# Mutating a minibinder against a Streptomyces DUF6197 protein

The target is a DUF6197 family protein from Streptomyces, or possibly one domain of it. The site considered here combines helices and loops, with both nonpolar and charged side chains.

Target sequence: MNHTPQVLRDAASLINEHGLYTGEQFVGPDGSYDLVAAIYQAGARILPGAFRTDAAAAIAFIKGCKRAMDAIRAFYTTLQAAYPEAHDDDEVIDTVSVWAEKGDWGPDQQPPTTSEIIGRLLRAAEALETQDSTTLAA

The starting design is a helical minibinder of 77 residues: SPEEILEKIKEIVKNDSDDVEDQVEELVEIIKSSDDPSEEYQELLEDAMDYFLENVSEENKELVIKAFNKLQNILFD

Predicted complex (target, then binder):
Amino acid sequence: MNHTPQVLRDAASLINEHGLYTGEQFVGPDGSYDLVAAIYQAGARILPGAFRTDAAAAIAFIKGCKRAMDAIRAFYTTLQAAYPEAHDDDEVIDTVSVWAEKGDWGPDQQPPTTSEIIGRLLRAAEALETQDSTTLAA
Amino acid sequence: SPEEILEKIKEIVKNDSDDVEDQVEELVEIIKSSDDPSEEYQELLEDAMDYFLENVSEENKELVIKAFNKLQNILFD
Repeated sequence: MNHTPQVLRDAASLINEHGLYTGEQFVGPDGSYDLVAAIYQAGARILPGAFRTDAAAAIAFIKGCKRAMDAIRAFYTTLQAAYPEAHDDDEVIDTVSVWAEKGDWGPDQQPPTTSEIIGRLLRAAEALETQDSTTLAA
Repeated sequence: SPEEILEKIKEIVKNDSDDVEDQVEELVEIIKSSDDPSEEYQELLEDAMDYFLENVSEENKELVIKAFNKLQNILFD
């Protein structure tokens, strides 16, 4: 079963509930989530303390979680037209996190609002479900 | 059983052992034999991970993370 659409929807709910964080780590002092951390918790159903204190450890958790990483890559595909090509999962994670902080790549970067991030998560989930239905028919 | 899993998690969190990876692998086997982990177990697994990462050397952090990633991937299989 493809869990990615539900992971993306659950990440949207986490951000809506706890707020968006775009600082140096993945979880803010107020408990708000970086976009990547929200997707990770939605997929992994846990959130290690390293997400607050040790970004390298957090990235290792993310890369090793199949459900989270699949959802992060799915979200990344919605950004590909606006960003240089990512060559590995480290660059995929970085692209998603940077987009949430600064917006589309280019000279006129404007950070997305929290509502825009939530909307994109939900649209990505819906697009995947539509794609899955079409694929099954083939 | 839930009670056995909870007691094992608490023991691992309290144990200042050099064989952290082996202890996490043993926990994985216990959890695989149970029906469904509850949110209580997931919170205790988070506490165990935090405890291990705070108490192992930098050299062993990747081993701990790899072991817990294996555990987490098994929970969804």

On the target, the site includes G43 to G49, D54, a helix bearing A57, A60 and F61, and G64 to R67. All structures and binding outcomes described here are computed rather than measured. Each trial mutates the running best, initially the starting design, and is compared with it.

## Trial 1: N69Y

N69Y, in binder helix 4, is predicted to bind worse. A small amide becomes a bulky aromatic ring, but neither design can be placed reliably on the target, so contacts cannot explain the result.

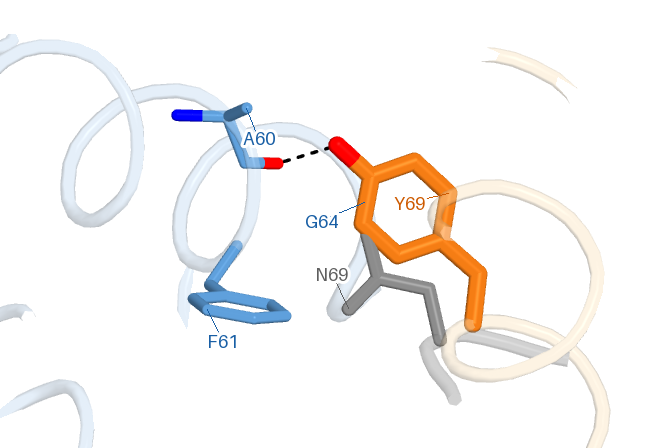
N69Y is shown near target A60, F61 and G64, with the old side chain gray, the new one orange and target residues blue. These views use one predicted model apiece and draw its polar contacts as dashes; the text counts only contacts that most of the models share.

## Trial 2: N73A

N73A leaves the score about the same. Trimming this helix 4 amide to a methyl group yields no definite binding geometry, and the mutation is not kept.

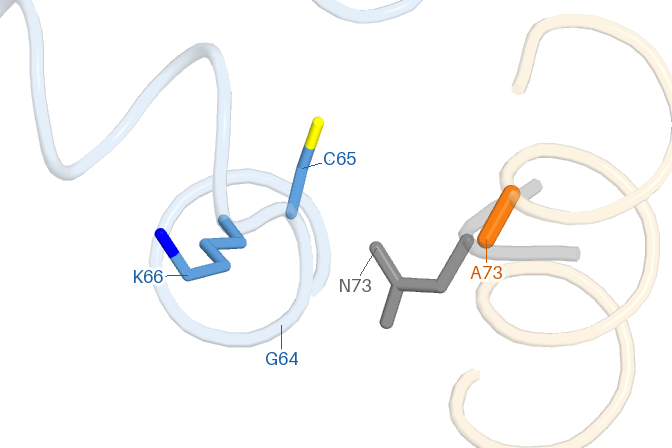
N73A is shown near target G64, C65 and K66.

## Trial 3: N73Q

With N73Q, predicted binding is essentially unchanged. Glutamine extends the amide by one methylene, but the binder's placement stays uncertain. N73 is retained.

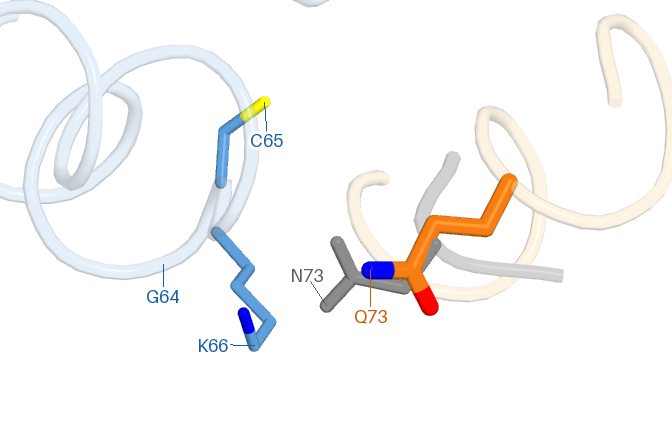
N73Q is shown beside target G64, C65 and K66.

## Trial 4: E46M

E46M, in helix 3, is about equal by the score. Exchanging a negative charge for a flexible nonpolar chain does not settle where the binder sits, and the starting design remains the running best.

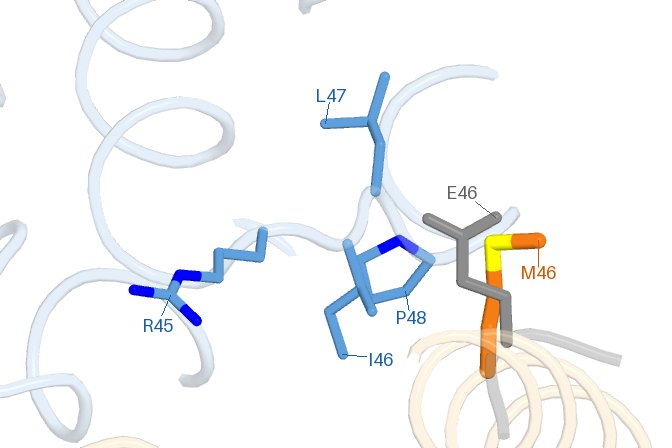
E46M is shown near target R45, I46, L47 and P48.

## Trial 5: F76L

With F76L, the modelled interface improves. The binder now takes a definite position, with L76 in helix 4 resting against target A44, R45 and R67 and forming a backbone hydrogen bond to R67. Arginine has a hydrocarbon stem beneath its charged tip, and leucine may fit among such stems more easily than a rigid ring does. F76L is carried forward.

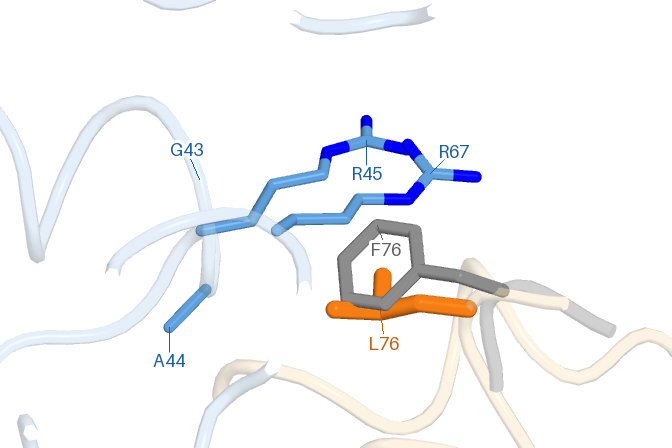
F76L is shown among target G43, A44, R45 and R67.

## Trial 6: E29A, E46Q and M49I

The combination of E29A, E46Q and M49I is predicted to bind better. In helix 3, Q46 preserves glutamate's packing against target I46 and L47 and adds a hydrogen bond to the L47 backbone. Its amide can donate such a bond, which a carboxylate cannot. Binder I49 keeps methionine's contact with target F61 while trading I46 for P48. Position 29, in helix 2, makes no lasting contact in either form.

The helix 3 changes plausibly suit this nonpolar patch, but no single mutation can be credited. All three enter the running best.

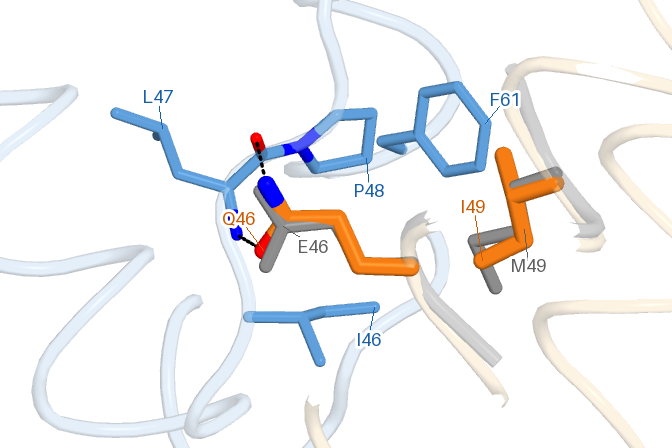
E46Q and M49I are shown with target I46, L47, P48 and F61.

## Trial 7: Y51Q

Y51Q is superior by the score. Neither residue at this helix 3 position engages the target steadily, but neighbouring D50 now packs against target P48. The benefit may therefore be indirect, perhaps a small adjustment in how the helix sits. Y51Q is kept.

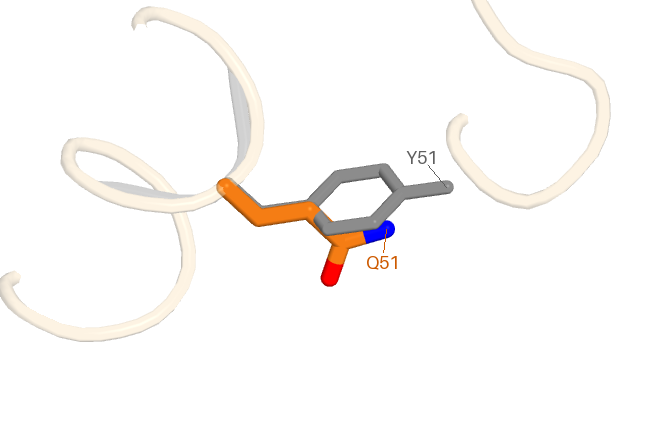
Y51Q is shown with no target residue near enough to draw.

## Trial 8: Q42V, L45I and Q46V

With Q42V, L45I and Q46V, the modelled interface deteriorates sharply. V42 only grazes target R45 and I46, against which Q42 packs, and position 45 loses its faint contact with I46. V46 still meets target I46 and L47, but its side chain cannot hydrogen-bond to the backbone. Packing of binder D50 against P48, and of L76 against R67, also disappears.

These β-branched residues may additionally strain helix 3, though their separate effects are unknown. None is kept.

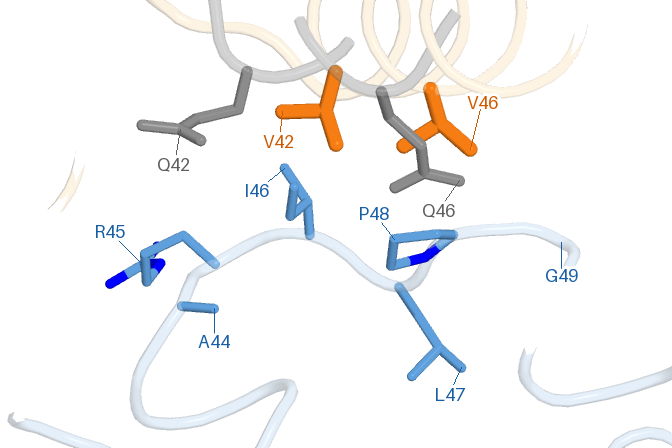
Q46V and Q42V are shown along target A44 to G49.

## Trial 9: Q42D

Q42D is predicted to bind far worse. D42 forms a salt bridge with target R45 but no longer reaches I46. In helix 4, F68 gains packing against target I46 and F61, and Q72 against A44, while N69 loses F61. The new contacts apparently do not make up for glutamine's longer, neutral side chain, so Q42 stays.

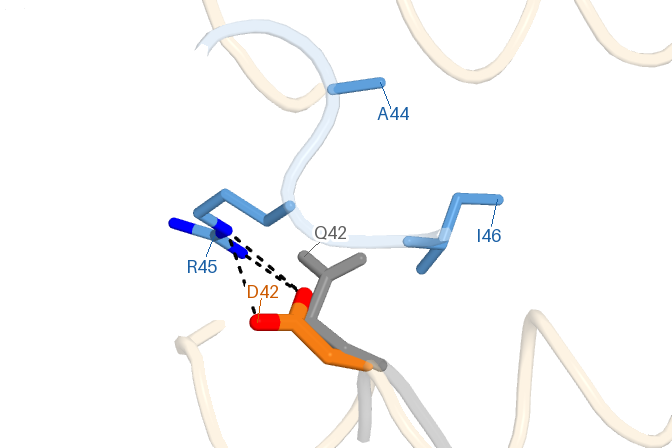
Q42D is shown beside target A44, R45 and I46.

## Trial 10: V20P

V20P is markedly inferior by the score. Neither residue has a persistent target contact, so the interface offers no explanation. Proline restricts the backbone and lacks an amide hydrogen, and it may disturb helix 2 or its packing within the binder. V20 is retained.

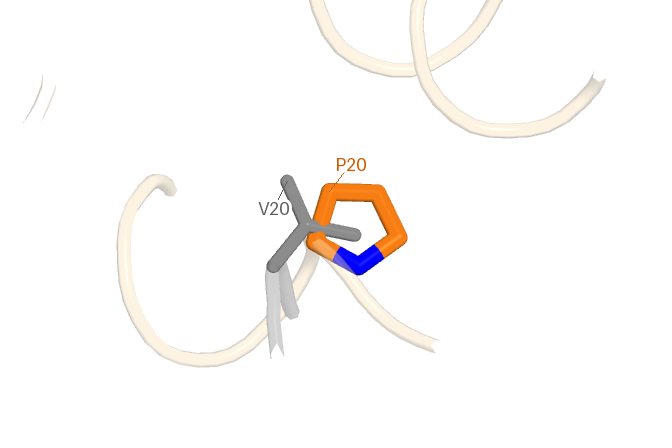
V20P is shown with no target residue within drawing range.

## Trial 11: S38E

Predicted binding is much worse with S38E. This loop position has no steady partner on the target before or after, yet binder N69 loses its packing against target F61. A larger, charged residue might alter the loop and shift the helices. The mutation is dropped.

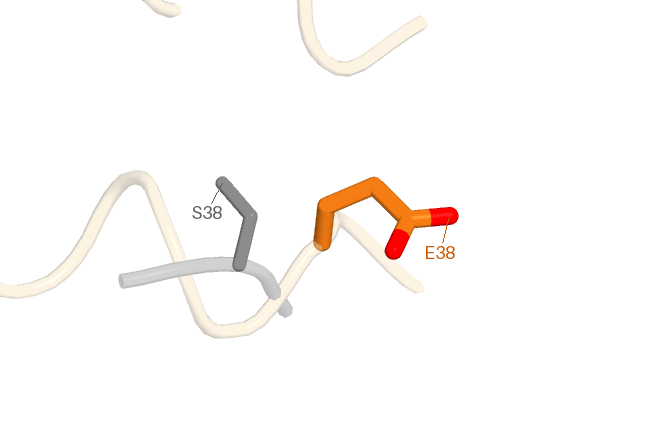
S38E is shown without target residues, none being close enough.

## Trial 12: I65D

The modelled interface deteriorates severely with I65D. In the running best, I65 in helix 4 lies against target A57, A60 and F61, whereas the variant has no reliable placement. Burying a carboxylate on this nonpolar surface probably costs hydration without offering a compensating partner. I65 stays.

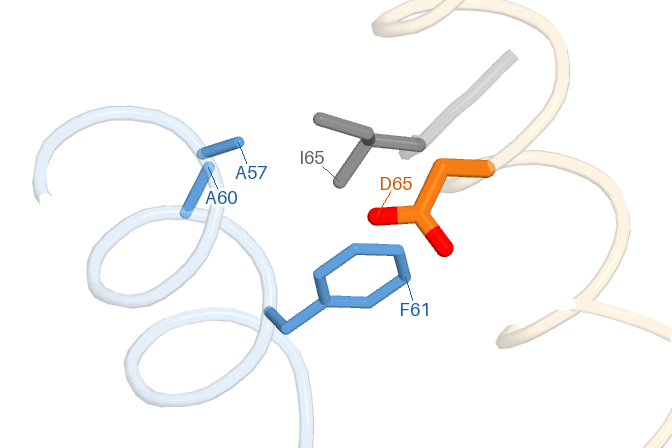
I65D is overlaid on the earlier design's pose, near target A57, A60 and F61.

## Trial 13: N73Q

N73Q, now made in the current running best, is predicted to bind worse. N73 hydrogen-bonds to the backbone of target G64 and K66, while Q73 holds no stable contact. Binder F68 and Q72 gain packing, but D50 loses its packing against target P48, and N69 against F61.

The longer amide probably misses the geometry those bonds require. Its neutral result in trial 3 may reflect a design with no settled interface to lose. N73 is again retained.

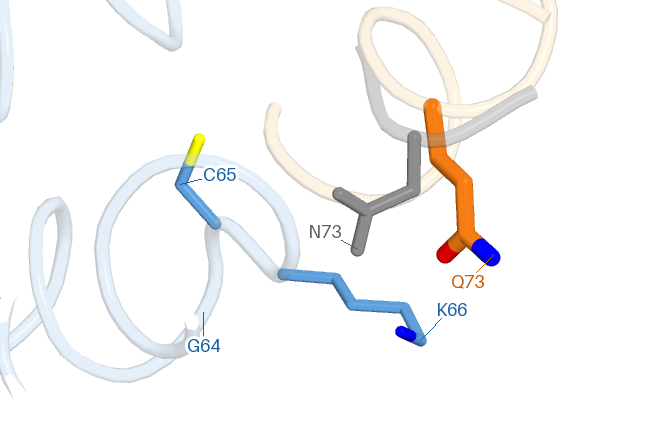
N73Q is shown with target G64, C65 and K66.

## Trial 14: L76Y

L76Y is inferior by the score. Tyrosine keeps only target R45, giving up A44 and R67, including the backbone hydrogen bond. Binder D50 and N69 also lose packing against P48 and F61, respectively. Together with trial 5, this suggests that aromatic rings fit here less well than leucine, which stays.

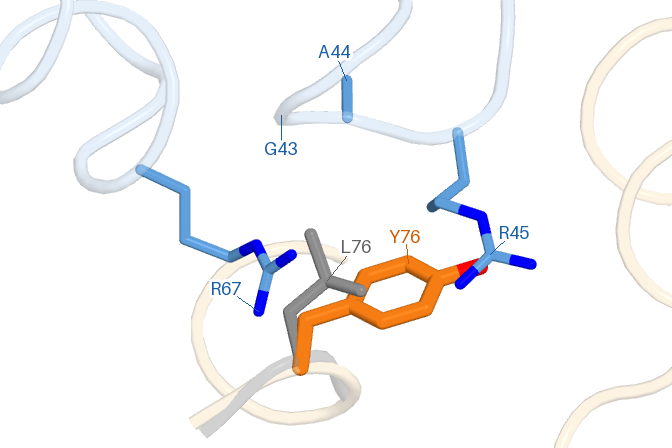
L76Y is shown among target G43, A44, R45 and R67.

## Trial 15: D50F

D50F is predicted to bind far worse. D50, in helix 3, touches target P48 and hydrogen-bonds to the G49 backbone; with phenylalanine, the binder's position becomes uncertain. The ring cannot reproduce aspartate's polar interactions and may be too bulky. The mutation is discarded.

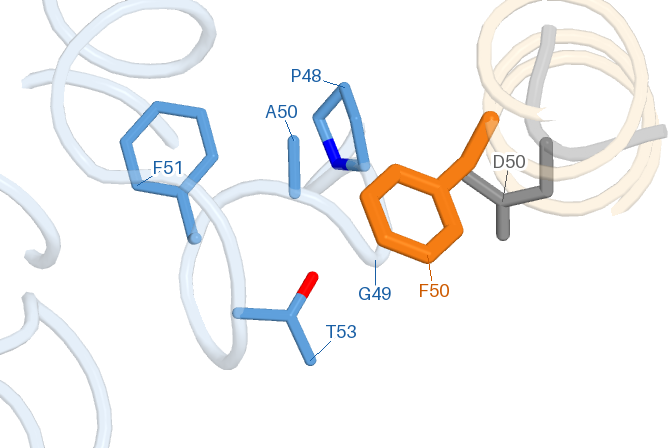
D50F is overlaid on the earlier design's pose, near target P48, G49, A50, F51 and T53.

## Trial 16: V28F, V64A and Q72H

With V28F, V64A and Q72H, the modelled interface deteriorates. H72 preserves glutamine's hydrogen bond to the target A44 backbone and adds packing against A44 and I46. Binder F68 gains target I46 and F61, while N69 loses F61. Positions 28 (helix 2) and 64 (helix 4) make no sustained target contact, but their size changes could disturb the binder's own packing. The contacts do not identify a cause, and none of the mutations is kept.

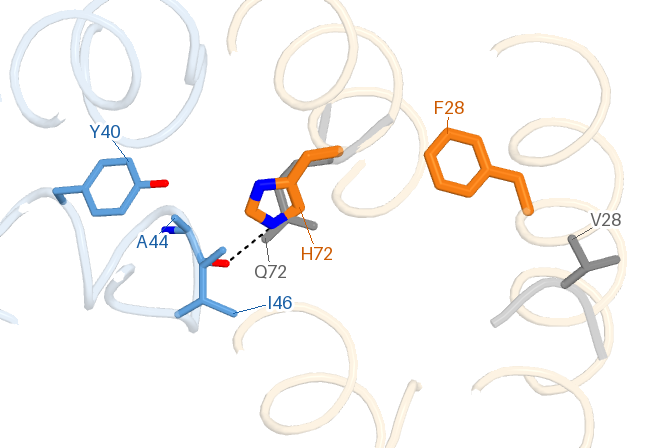
Q72H and V28F are shown with target Y40, A44 and I46.

## What the target wants from a binder

The overall best design comes from trial 7 and carries E29A, E46Q, M49I, Y51Q and F76L. It is predicted to bind far better than the start, with a confidently modelled interface.

Final sequence: SPEEILEKIKEIVKNDSDDVEDQVEELVAIIKSSDDPSEEYQELLQDAIDQFLENVSEENKELVIKAFNKLQNILLD

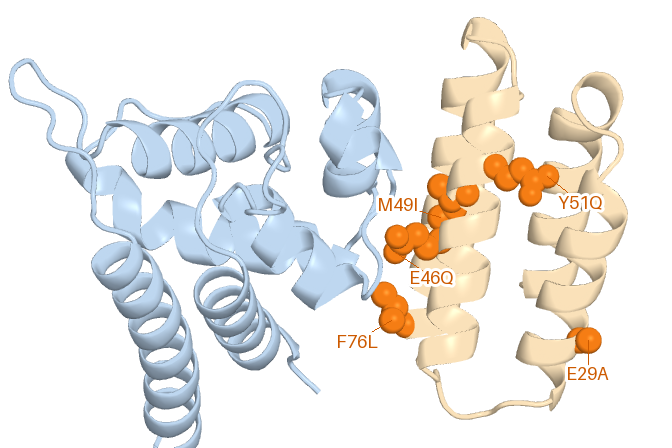
The final complex is shown with the target pale blue, the binder pale orange and side chains that differ from the start as orange spheres.

The predictions favor an interface carried by binder helices 3 and 4, with aliphatic side chains on the target's nonpolar surfaces. I49, L53 and I65 gather around target F61, and L76 lies against A44, R45 and R67.

They also favor polar side chains sized to reach the target's backbone: binder Q46 to L47, D50 to G49, N69 to A60, Q72 to A44, and N73 to G64 and K66. Binder Q42 spans target R45 and I46, P37 touches R45, and K61 forms a salt bridge with D54, although P37, L53 and K61 are untested by mutation. Away from direct contact, glutamine is preferred to tyrosine at 51.

The predictions disfavor aspartate at 42 or 65, aromatic rings at 50 or 76, and a longer amide at 73. They also weigh against proline at 20 and glutamate at 38, even though neither position steadily touches the target.